The target is ribosome-binding factor A from an Erysipelotrichia bacterium, a protein that helps the small ribosomal subunit mature. Its site spans helices, strands and connecting loops.

Target sequence: MSLKKERLQSEILRHLTLIIRDDVKDSSVGYVTVTDVILNNDSSIAKVYVTFLDKYNKDEYRLAALNKAKGLIRSKLSKKLTIRKCPEIIFVLDTSLQKANRIDEIISQLNKEEEK

Starting antibody Fv: VH: EVQLVESGGGLVKPGGSLKLSCAASGFTFSSFFMSWVRQTPEKRLEWVAMISDNGGDTYYPDSVKGRFTISRDNAKNTLYLQMSSLRSEDTAMYYCARLEHGSALSYWGQGTLVTVSS VL: DIQMTQSPASQSASLGESVTITCLASQTISKVLAWYQQKPGKSPQLLIYAARILADGVPSRFSGSGSGTKFSFKISSLQAEDFVSYYCQQLLNGRMTFGGGTKLEIK

Modelled complex:
């Protein structure tokens, strides 16, 4: 990974955070945190990892709403990237947080069943 | 200019009640989650409540759940915190804050002091 | 809830030096971490979000890094106004917690 690619990933992360805050008007998206941006080898695709400020059962709903807005988001991003072709944007859930929360949820459910 | 102005703090006896207000201006209040955060005399920051942009979802830590109620009036650009069954541990400076995307509090008011003492 | 362990609790330094403050999370929070500055008698002010992204208007001498459970905040070339208190903060699943704070004092 070159320093140029790392800097571009951070630049995209910063711009996407502001674009989602300021330009996405669909309230069903909720509050989004961009946790990482990973470019493929030729920087034609950006995987954008996100979490939502959400109770567990709404993540997929909010991700779908965010992906509905990805055309608008990419359009705004392309205007910020002055020297490079804007990559395609793919929003994905940050599964590291999801796995940790699921394990804790399972343990809690098992403890409640034992108490009964 | 974003401004958040808290009011309603004061001296109250244990077991008492108090309602805090936060007047918001300079931004579209109804588009943002809002939070109350308190600072204890020991300078610890403790989150006490959060409310969604339309008021439909509320969040509380266990320490205040059942005793504190966050609410908002989007027509009046005002955030509220109803506190009941107050304890000496609730003594703190109470701040109103705006939640941003990125899970951070971008703007804070100046605070209102709540003192719970016999 | 996720505990944030912030160190050191206080630190002395001279003008022009660099300092580093650390926050440890009790479980992974990915990069969902913010840093705040608080001047005496004032409310906290956001400096950094997403572990490393400077908030608008924040000087470049401030920086942040880290992911998962370990996070660092650095001030390069300390100026007189920087000798105040700093806090880290996380927000996972709607349950916010703060580090215990670091008071930075001038020698």
């Amino acid at each position: 990974m070159s320093l140029k690619k790392e800097r571009l990933q951070s630049e995209i992360l910063r711009h996407l955070t502001l674009i989602i805050r300021d330009d996405v008007k669909d309230s069903s998206v909720g509050y989004v945190t961009v946790t990482d941006v990973i470019l493929n080898n030729d920087s034609s695709i950006a995987k954008v990892y996100v979490t939502f400020l959400d109770k567990y059962n709404k993540d997929e709903y909010r991700l779908a709403a965010l992906n509905k807005a990805k055309g608008l988001i990419r359009s705004k991003l392309s205007k910020k990237l002055t020297i490079r072709k804007c990559p395609e944007i793919i929003f994905v859930l940050d599964t590291s947080l999801q796995k940790a929360n699921r394990i804790d949820e399972i343990i809690s459910q098992l403890n409640k069943e034992e108490e009964k | 200019e974003v401004q958040l102005v808290e009011s309603g703090g004061g001296l109250v006896k244990p077991g008492g009640s108090l309602k805090l207000s936060c007047a918001a201006s300079g931004f579209t209040f109804s588009s943002f989650f809002m939070s109350w955060v308190r600072q204890t005399p020991e300078k610890r920051l403790e989150w006490v409540a959060m409310i969604s942009d339309n008021g439909g979802d509320t969040y509380y830590p266990d320490s205040v759940k059942g005793r504190f109620t966050i609410s908002r009036d989007n027509a009046k650009n005002t955030l509220y915190l109803q506190m009941s069954s107050l304890r000496s541990e609730d003594t703190a400076m109470y701040y109103c804050a705006r939640l941003e995307h990125g899970s951070a509090l971008s703007y804070w008011g100046q605070g209102t002091l709540v003192t719970v003492s016999s | 809830d996720i505990q944030m362990t912030q160190s050191p609790a206080s630190q002395s330094a001279s003008l022009g030096e660099s300092v580093t403050i650390t926050c440890l999370a009790s479980q992974t929070i990915s990069k969902v971490l913010a840093w705040y500055q608080q001047k005496p008698g004032k409310s906290p002010q956001l400096l950094i979000y997403a572990a490393r992204i400077l908030a608008d208007g924040v000087p470049s001498r401030f920086s942040g890094s880290g992911s998962g459970t370990k996070f660092s905040f650095k001030i390069s070339s300390l100026q007189a106004e920087d000798f105040v208190s700093y806090y880290c903060q996380q927000l996972l699943n709607g349950r916010m917690t703060f580090g215990g704070g670091t008071k930075l004092e001038i020698k």

The helices supply L13, R14, T17, R21 and L97; the strands V32, T33, T35 and D36; and the loops Y31, L53, K55 and D94. Antibody residues are labelled VH or VL and numbered sequentially along each chain; unlabelled residues are the target's. All structures and binding outcomes here are computed, and none is measured. Each mutant is compared with the parent, the best design so far.

Mutant 1 changes VH N to G at position 54 and A to Y at 104, neither in steady contact, and VL I to V at 53, which lies against L13 and R14. It is predicted to bind more tightly and becomes the parent. The valine keeps R14, the tyrosine grazes T17, VH D57 reaches K55 and VL A50 meets L13. The credit cannot be assigned to one substitution.

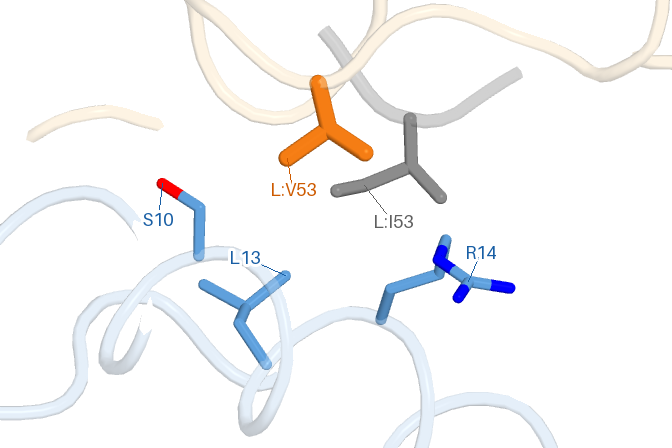
VL I to V at 53 near S10, L13 and R14, with the old side chain gray, the new orange and target residues blue. The close-ups each come from a single predicted structure, whose polar contacts are dashed; the text counts only contacts that most of the models share.

Mutant 2 changes VH F to V at position 32, M to I at 50 and S to N at 103. The originals pack against R21, pack against L53 and hydrogen-bond to T33, respectively. It scores far below the parent. The asparagine bonds to Y31 and T33, but both branched replacements lose contact, and VH L99 loses its backbone bond to Y31. New hydrogen bonds apparently cannot offset these losses.

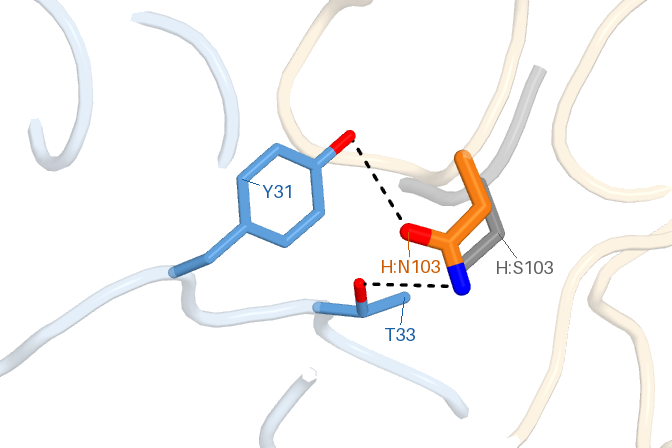
VH S to N at 103, with Y31 and T33.

Mutant 3 changes VH F to E at position 33 (against Y31 and L53), VH S to K at 103 (bonded to T33) and VL A to K at 50 (against L13). It is expected to be a much weaker binder, and no reliable complex emerges. Burying charges against uncharged surfaces is a plausible cause.

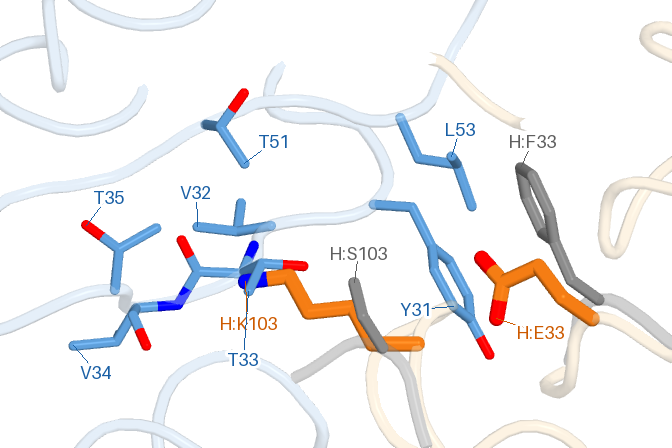
VH F to E at 33 and S to K at 103, overlaid on the parent's pose near Y31, T33 and L53.

Mutant 4 changes VH E to W at position 100, VL V to F at 32 and VL G to W at 94. The glutamate forms a salt bridge with R21, the valine rests on T33 and T35, and the glycine skims L53. The predicted effect is strongly negative, and the placement is uncertain. Large rings may crowd the interface, and R21 loses its countercharge.

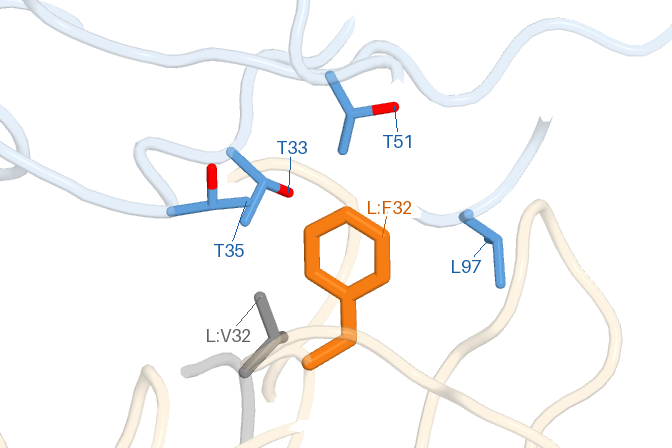
VL V to F at 32, with T33, T35, T51 and L97.

Mutant 5 changes VH S to A at position 31, VH G to A at 102 and VL T to G at 28. These lightly touch Y31, the V32–T33 strand and the helix around L97, respectively. Together they are expected to hurt. Their contacts remain faint, and VH H101 gains a backbone bond to T33, so the cause is unclear.

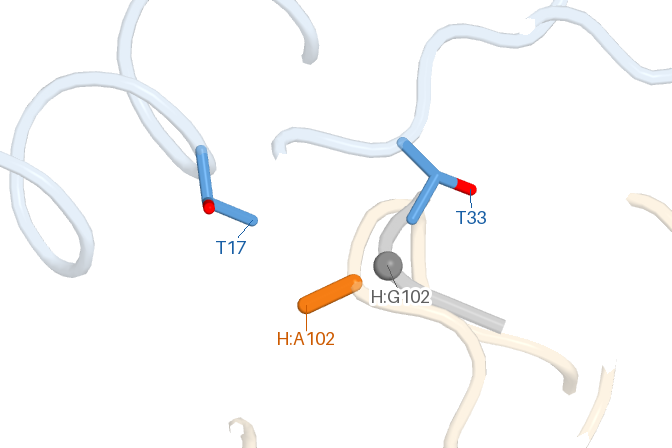
VH G to A at 102, with T17 and T33.

Mutant 6 changes only VH L to I at position 99, which packs on Y31 and bonds to it through the backbone. It scores above the parent and replaces it. The backbone bond survives, the packing disappears, and VL R52 settles against S10. The contacts hardly explain the gain; branching near the backbone may steady CDR-H3.

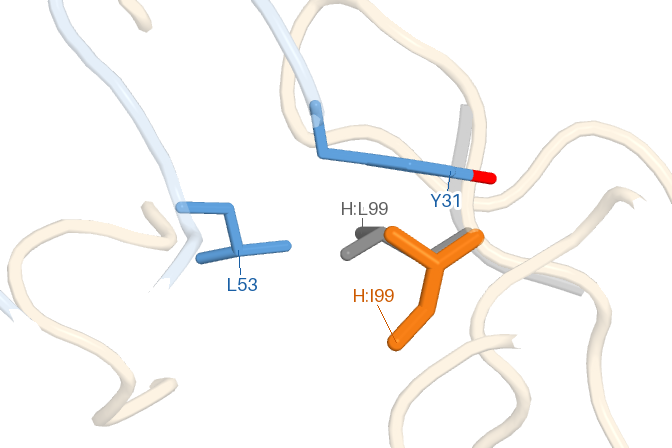
VH L to I at 99, with Y31 and L53.

Mutant 7 changes VH T to E at position 58 (grazing K55), VH G to T at 102 (backbone-bonded to T33) and VL T to F at 28 (grazing S96, L97 and A100). It is predicted to bind far more weakly. The new threonine meets T17 and the phenylalanine S96, but the T33 bond goes, as do VH contacts with R21, L53 and K55. A side chain at 102 may displace the loop.

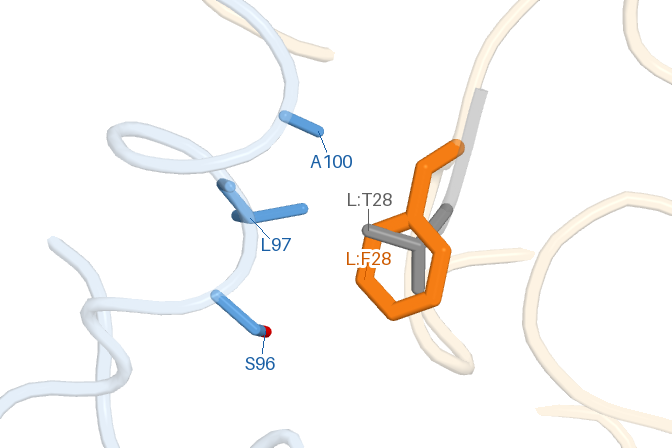
VL T to F at 28, with S96, L97 and A100.

Mutant 8 changes VH H to S at position 101, where the ring lies against R21 and Y31. The predicted effect is negative. Serine still touches R21 and bonds to the V32 backbone, but loses Y31, while VH D57 nears the like-charged D54. Filling this space probably matters more than adding a hydrogen bond.

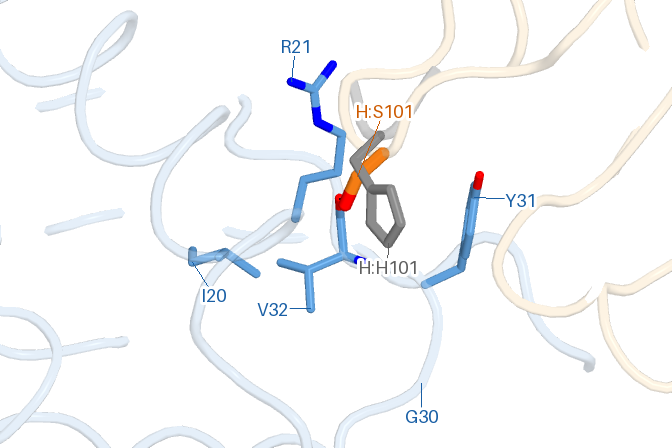
VH H to S at 101, with I20, R21, Y31 and V32.

Mutant 9 changes VL T to L at position 28, which brushes S96, L97 and A100. It scores below the parent. Leucine only skims S96 and L97, so its hydrophobic bulk seems to find nothing to fill.

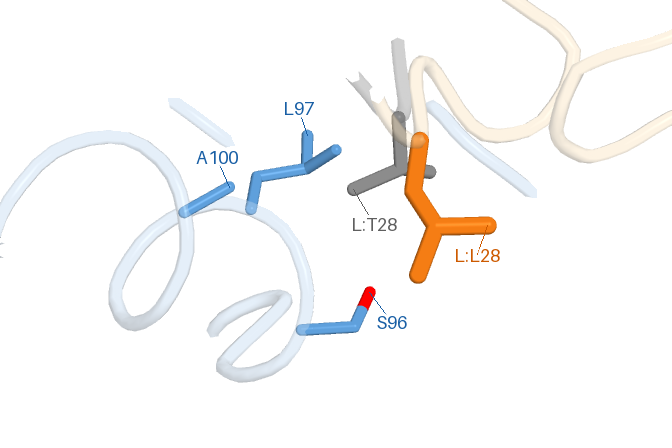
VL T to L at 28, with S96, L97 and A100.

Mutant 10 changes VH F to M at position 33 (against Y31, L53 and D54), H to I at 101 (against R21 and Y31) and S to A at 106 (no steady contact). The combination is expected to hurt greatly. Isoleucine adds V32, but methionine misses D54, and CDR-H2 loses contacts with L53 and K55. Flat rings may support this surface better than aliphatic chains.

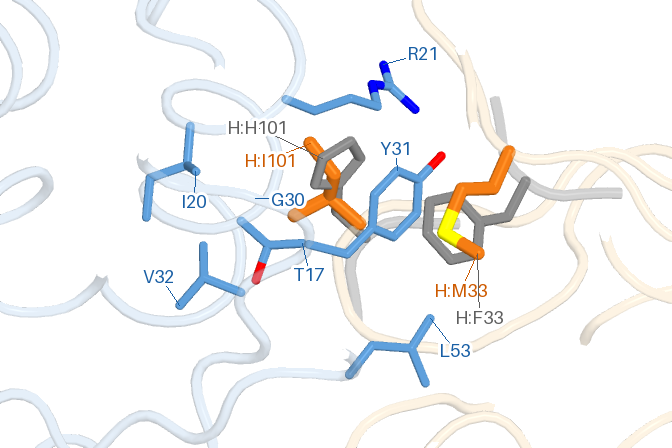
VH H to I at 101 and F to M at 33, with R21, Y31, V32 and L53.

Mutant 11 changes VH D to N at position 57 (against K55), VH E to S at 100 (paired with R21) and VL S to L at 30 (hydrogen-bonded to D94 and S96). A much weaker binder is expected. Asparagine bonds to D54 and leucine packs on T35 and D94, but the salt bridge and the serine's bonds vanish, which likely outweighs those gains.

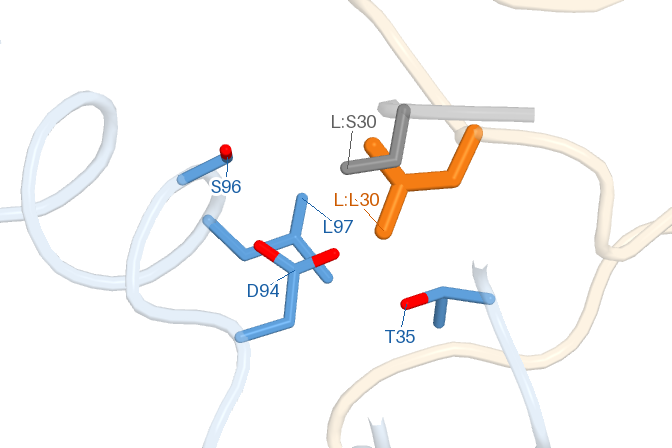
VL S to L at 30, with T35, D94, S96 and L97.

Mutant 12 changes only VL S to V at position 30, the partner of D94 and S96. Binding is predicted to weaken. Valine rests on T35 but has no hydroxyl, suggesting that the serine's hydrogen bonds are worth more than this packing.

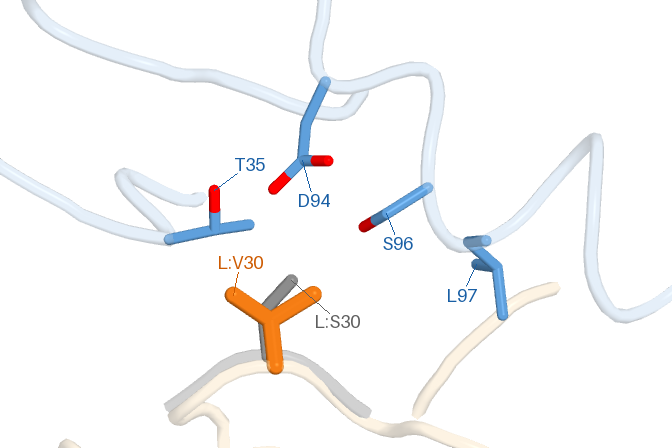
VL S to V at 30, with T35, D94, S96 and L97.

Mutant 13 changes VH Y to N at position 59, VL Y to I at 49 and VL L to R at 91. The VH tyrosine bonds to the L53 backbone and packs on K55, the VL tyrosine skims L13 and R14, and the leucine meets L53. It scores far below the parent, with no dependable binding geometry. A shortened side chain and a new charge may both disrupt the enclosure of L53.

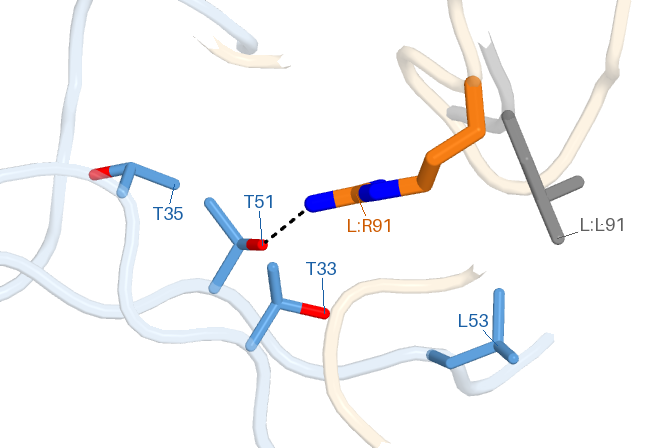
VL L to R at 91, with T33, T35, T51 and L53.

Mutant 14 changes VH F to M at position 33 (against Y31, L53 and D54), VH H to G at 101 (against R21 and Y31) and VL S to T at 30 (bonded to D94 and S96). The predicted effect is large and negative. Glycine bonds to T33 and VH D53 engages Y31, but VH positions 33 and 99 lose their backbone bonds to Y31. Threonine merely packs on D94, so a hydroxyl alone may not suffice.

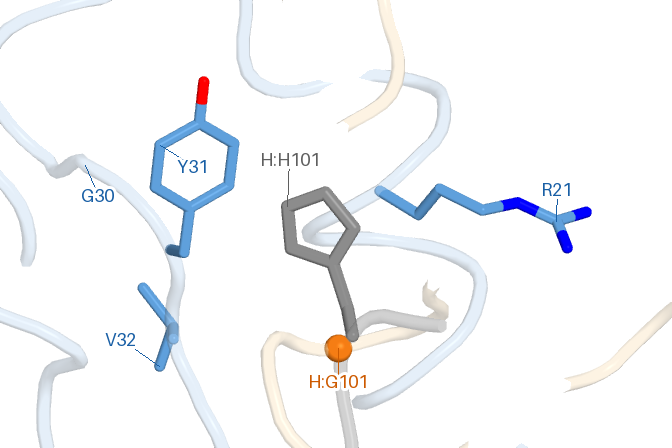
VH H to G at 101, with R21, G30, Y31 and V32.

Mutant 15 changes VH D to S at position 53 (no steady contact), VH H to F at 101 (against R21 and Y31) and VL V back to I at 53 (against R14). It is expected to be a stronger binder and becomes the parent. Serine grazes Y31, isoleucine keeps R14, and phenylalanine extends its packing to I20 and V32. A larger, nonpolar ring plausibly suits this hollow, though its contribution is not isolated.

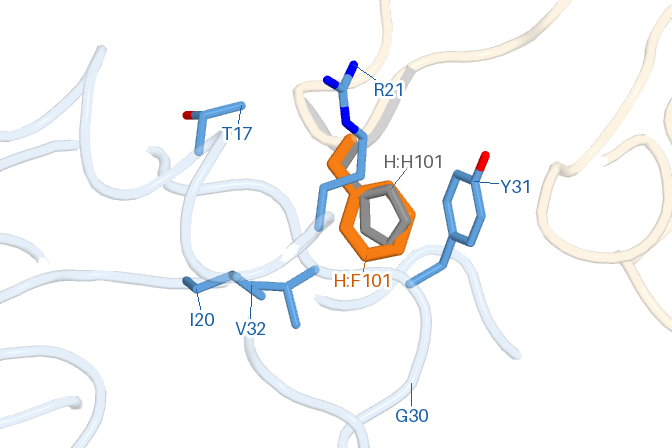
VH H to F at 101, with I20, R21, Y31 and V32.

Mutant 16 changes VH E to Y at position 100 (paired with R21), VH G to F at 102 (backbone-bonded to T33) and VL Y to F at 49 (brushing R14). Much weaker binding is predicted, without a trustworthy pose. The lost charge pair and crowding within CDR-H3 are likely contributors.

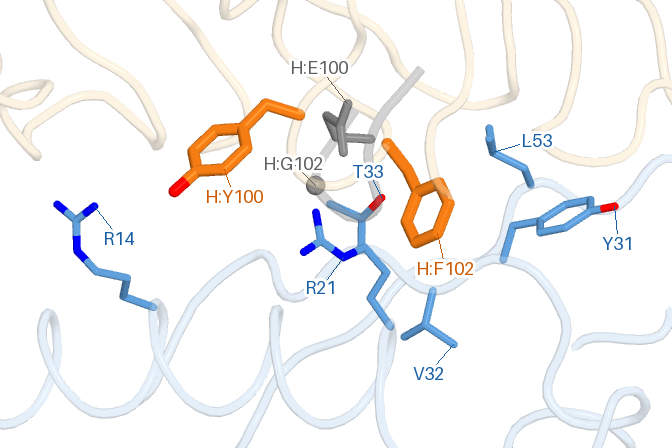
VH G to F at 102 and E to Y at 100, with R21, Y31, V32 and T33.

The best design is mutant 15, which has a confidently modelled interface and scores far above the start. It carries VH D to S at 53, N to G at 54, L to I at 99, H to F at 101 and A to Y at 104; VL is back to its starting sequence.

Final design: VH: EVQLVESGGGLVKPGGSLKLSCAASGFTFSSFFMSWVRQTPEKRLEWVAMISSGGGDTYYPDSVKGRFTISRDNAKNTLYLQMSSLRSEDTAMYYCARIEFGSYLSYWGQGTLVTVSS VL: DIQMTQSPASQSASLGESVTITCLASQTISKVLAWYQQKPGKSPQLLIYAARILADGVPSRFSGSGSGTKFSFKISSLQAEDFVSYYCQQLLNGRMTFGGGTKLEIK

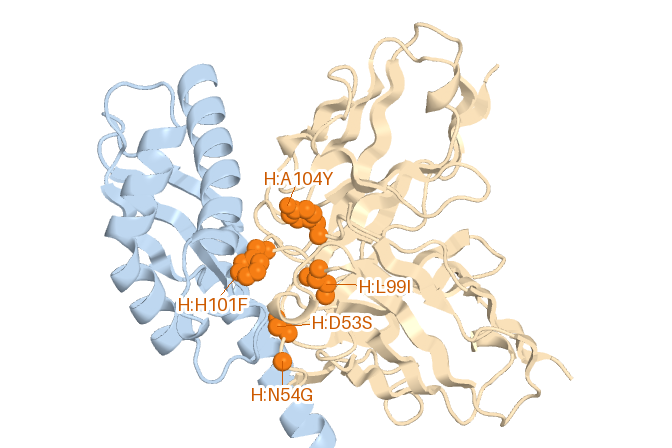
The whole final complex, target pale blue and binder pale orange, with side chains that differ from the start as orange spheres.

The predictions favor a binder that surrounds Y31 and L53 with aromatic and hydrophobic side chains: VH F33, M50, Y59 and F101, and VL L91. In CDR-H3 they favor isoleucine at 99, glutamate at 100 to pair with R21, an aromatic ring at 101, and glycine and serine at 102 and 103 to bond with T33. On VL they favor serine at 30 facing D94 and threonine at 28, while the unvaried K31 and R52 pair with D36 and E6.

They disfavor shrinking VH 101 and putting hydrophobic side chains at VL 28 or 30. Charges against nonpolar patches, any side chain at VH 102 and loss of the R21 salt bridge also look costly, although that evidence comes only from combined substitutions.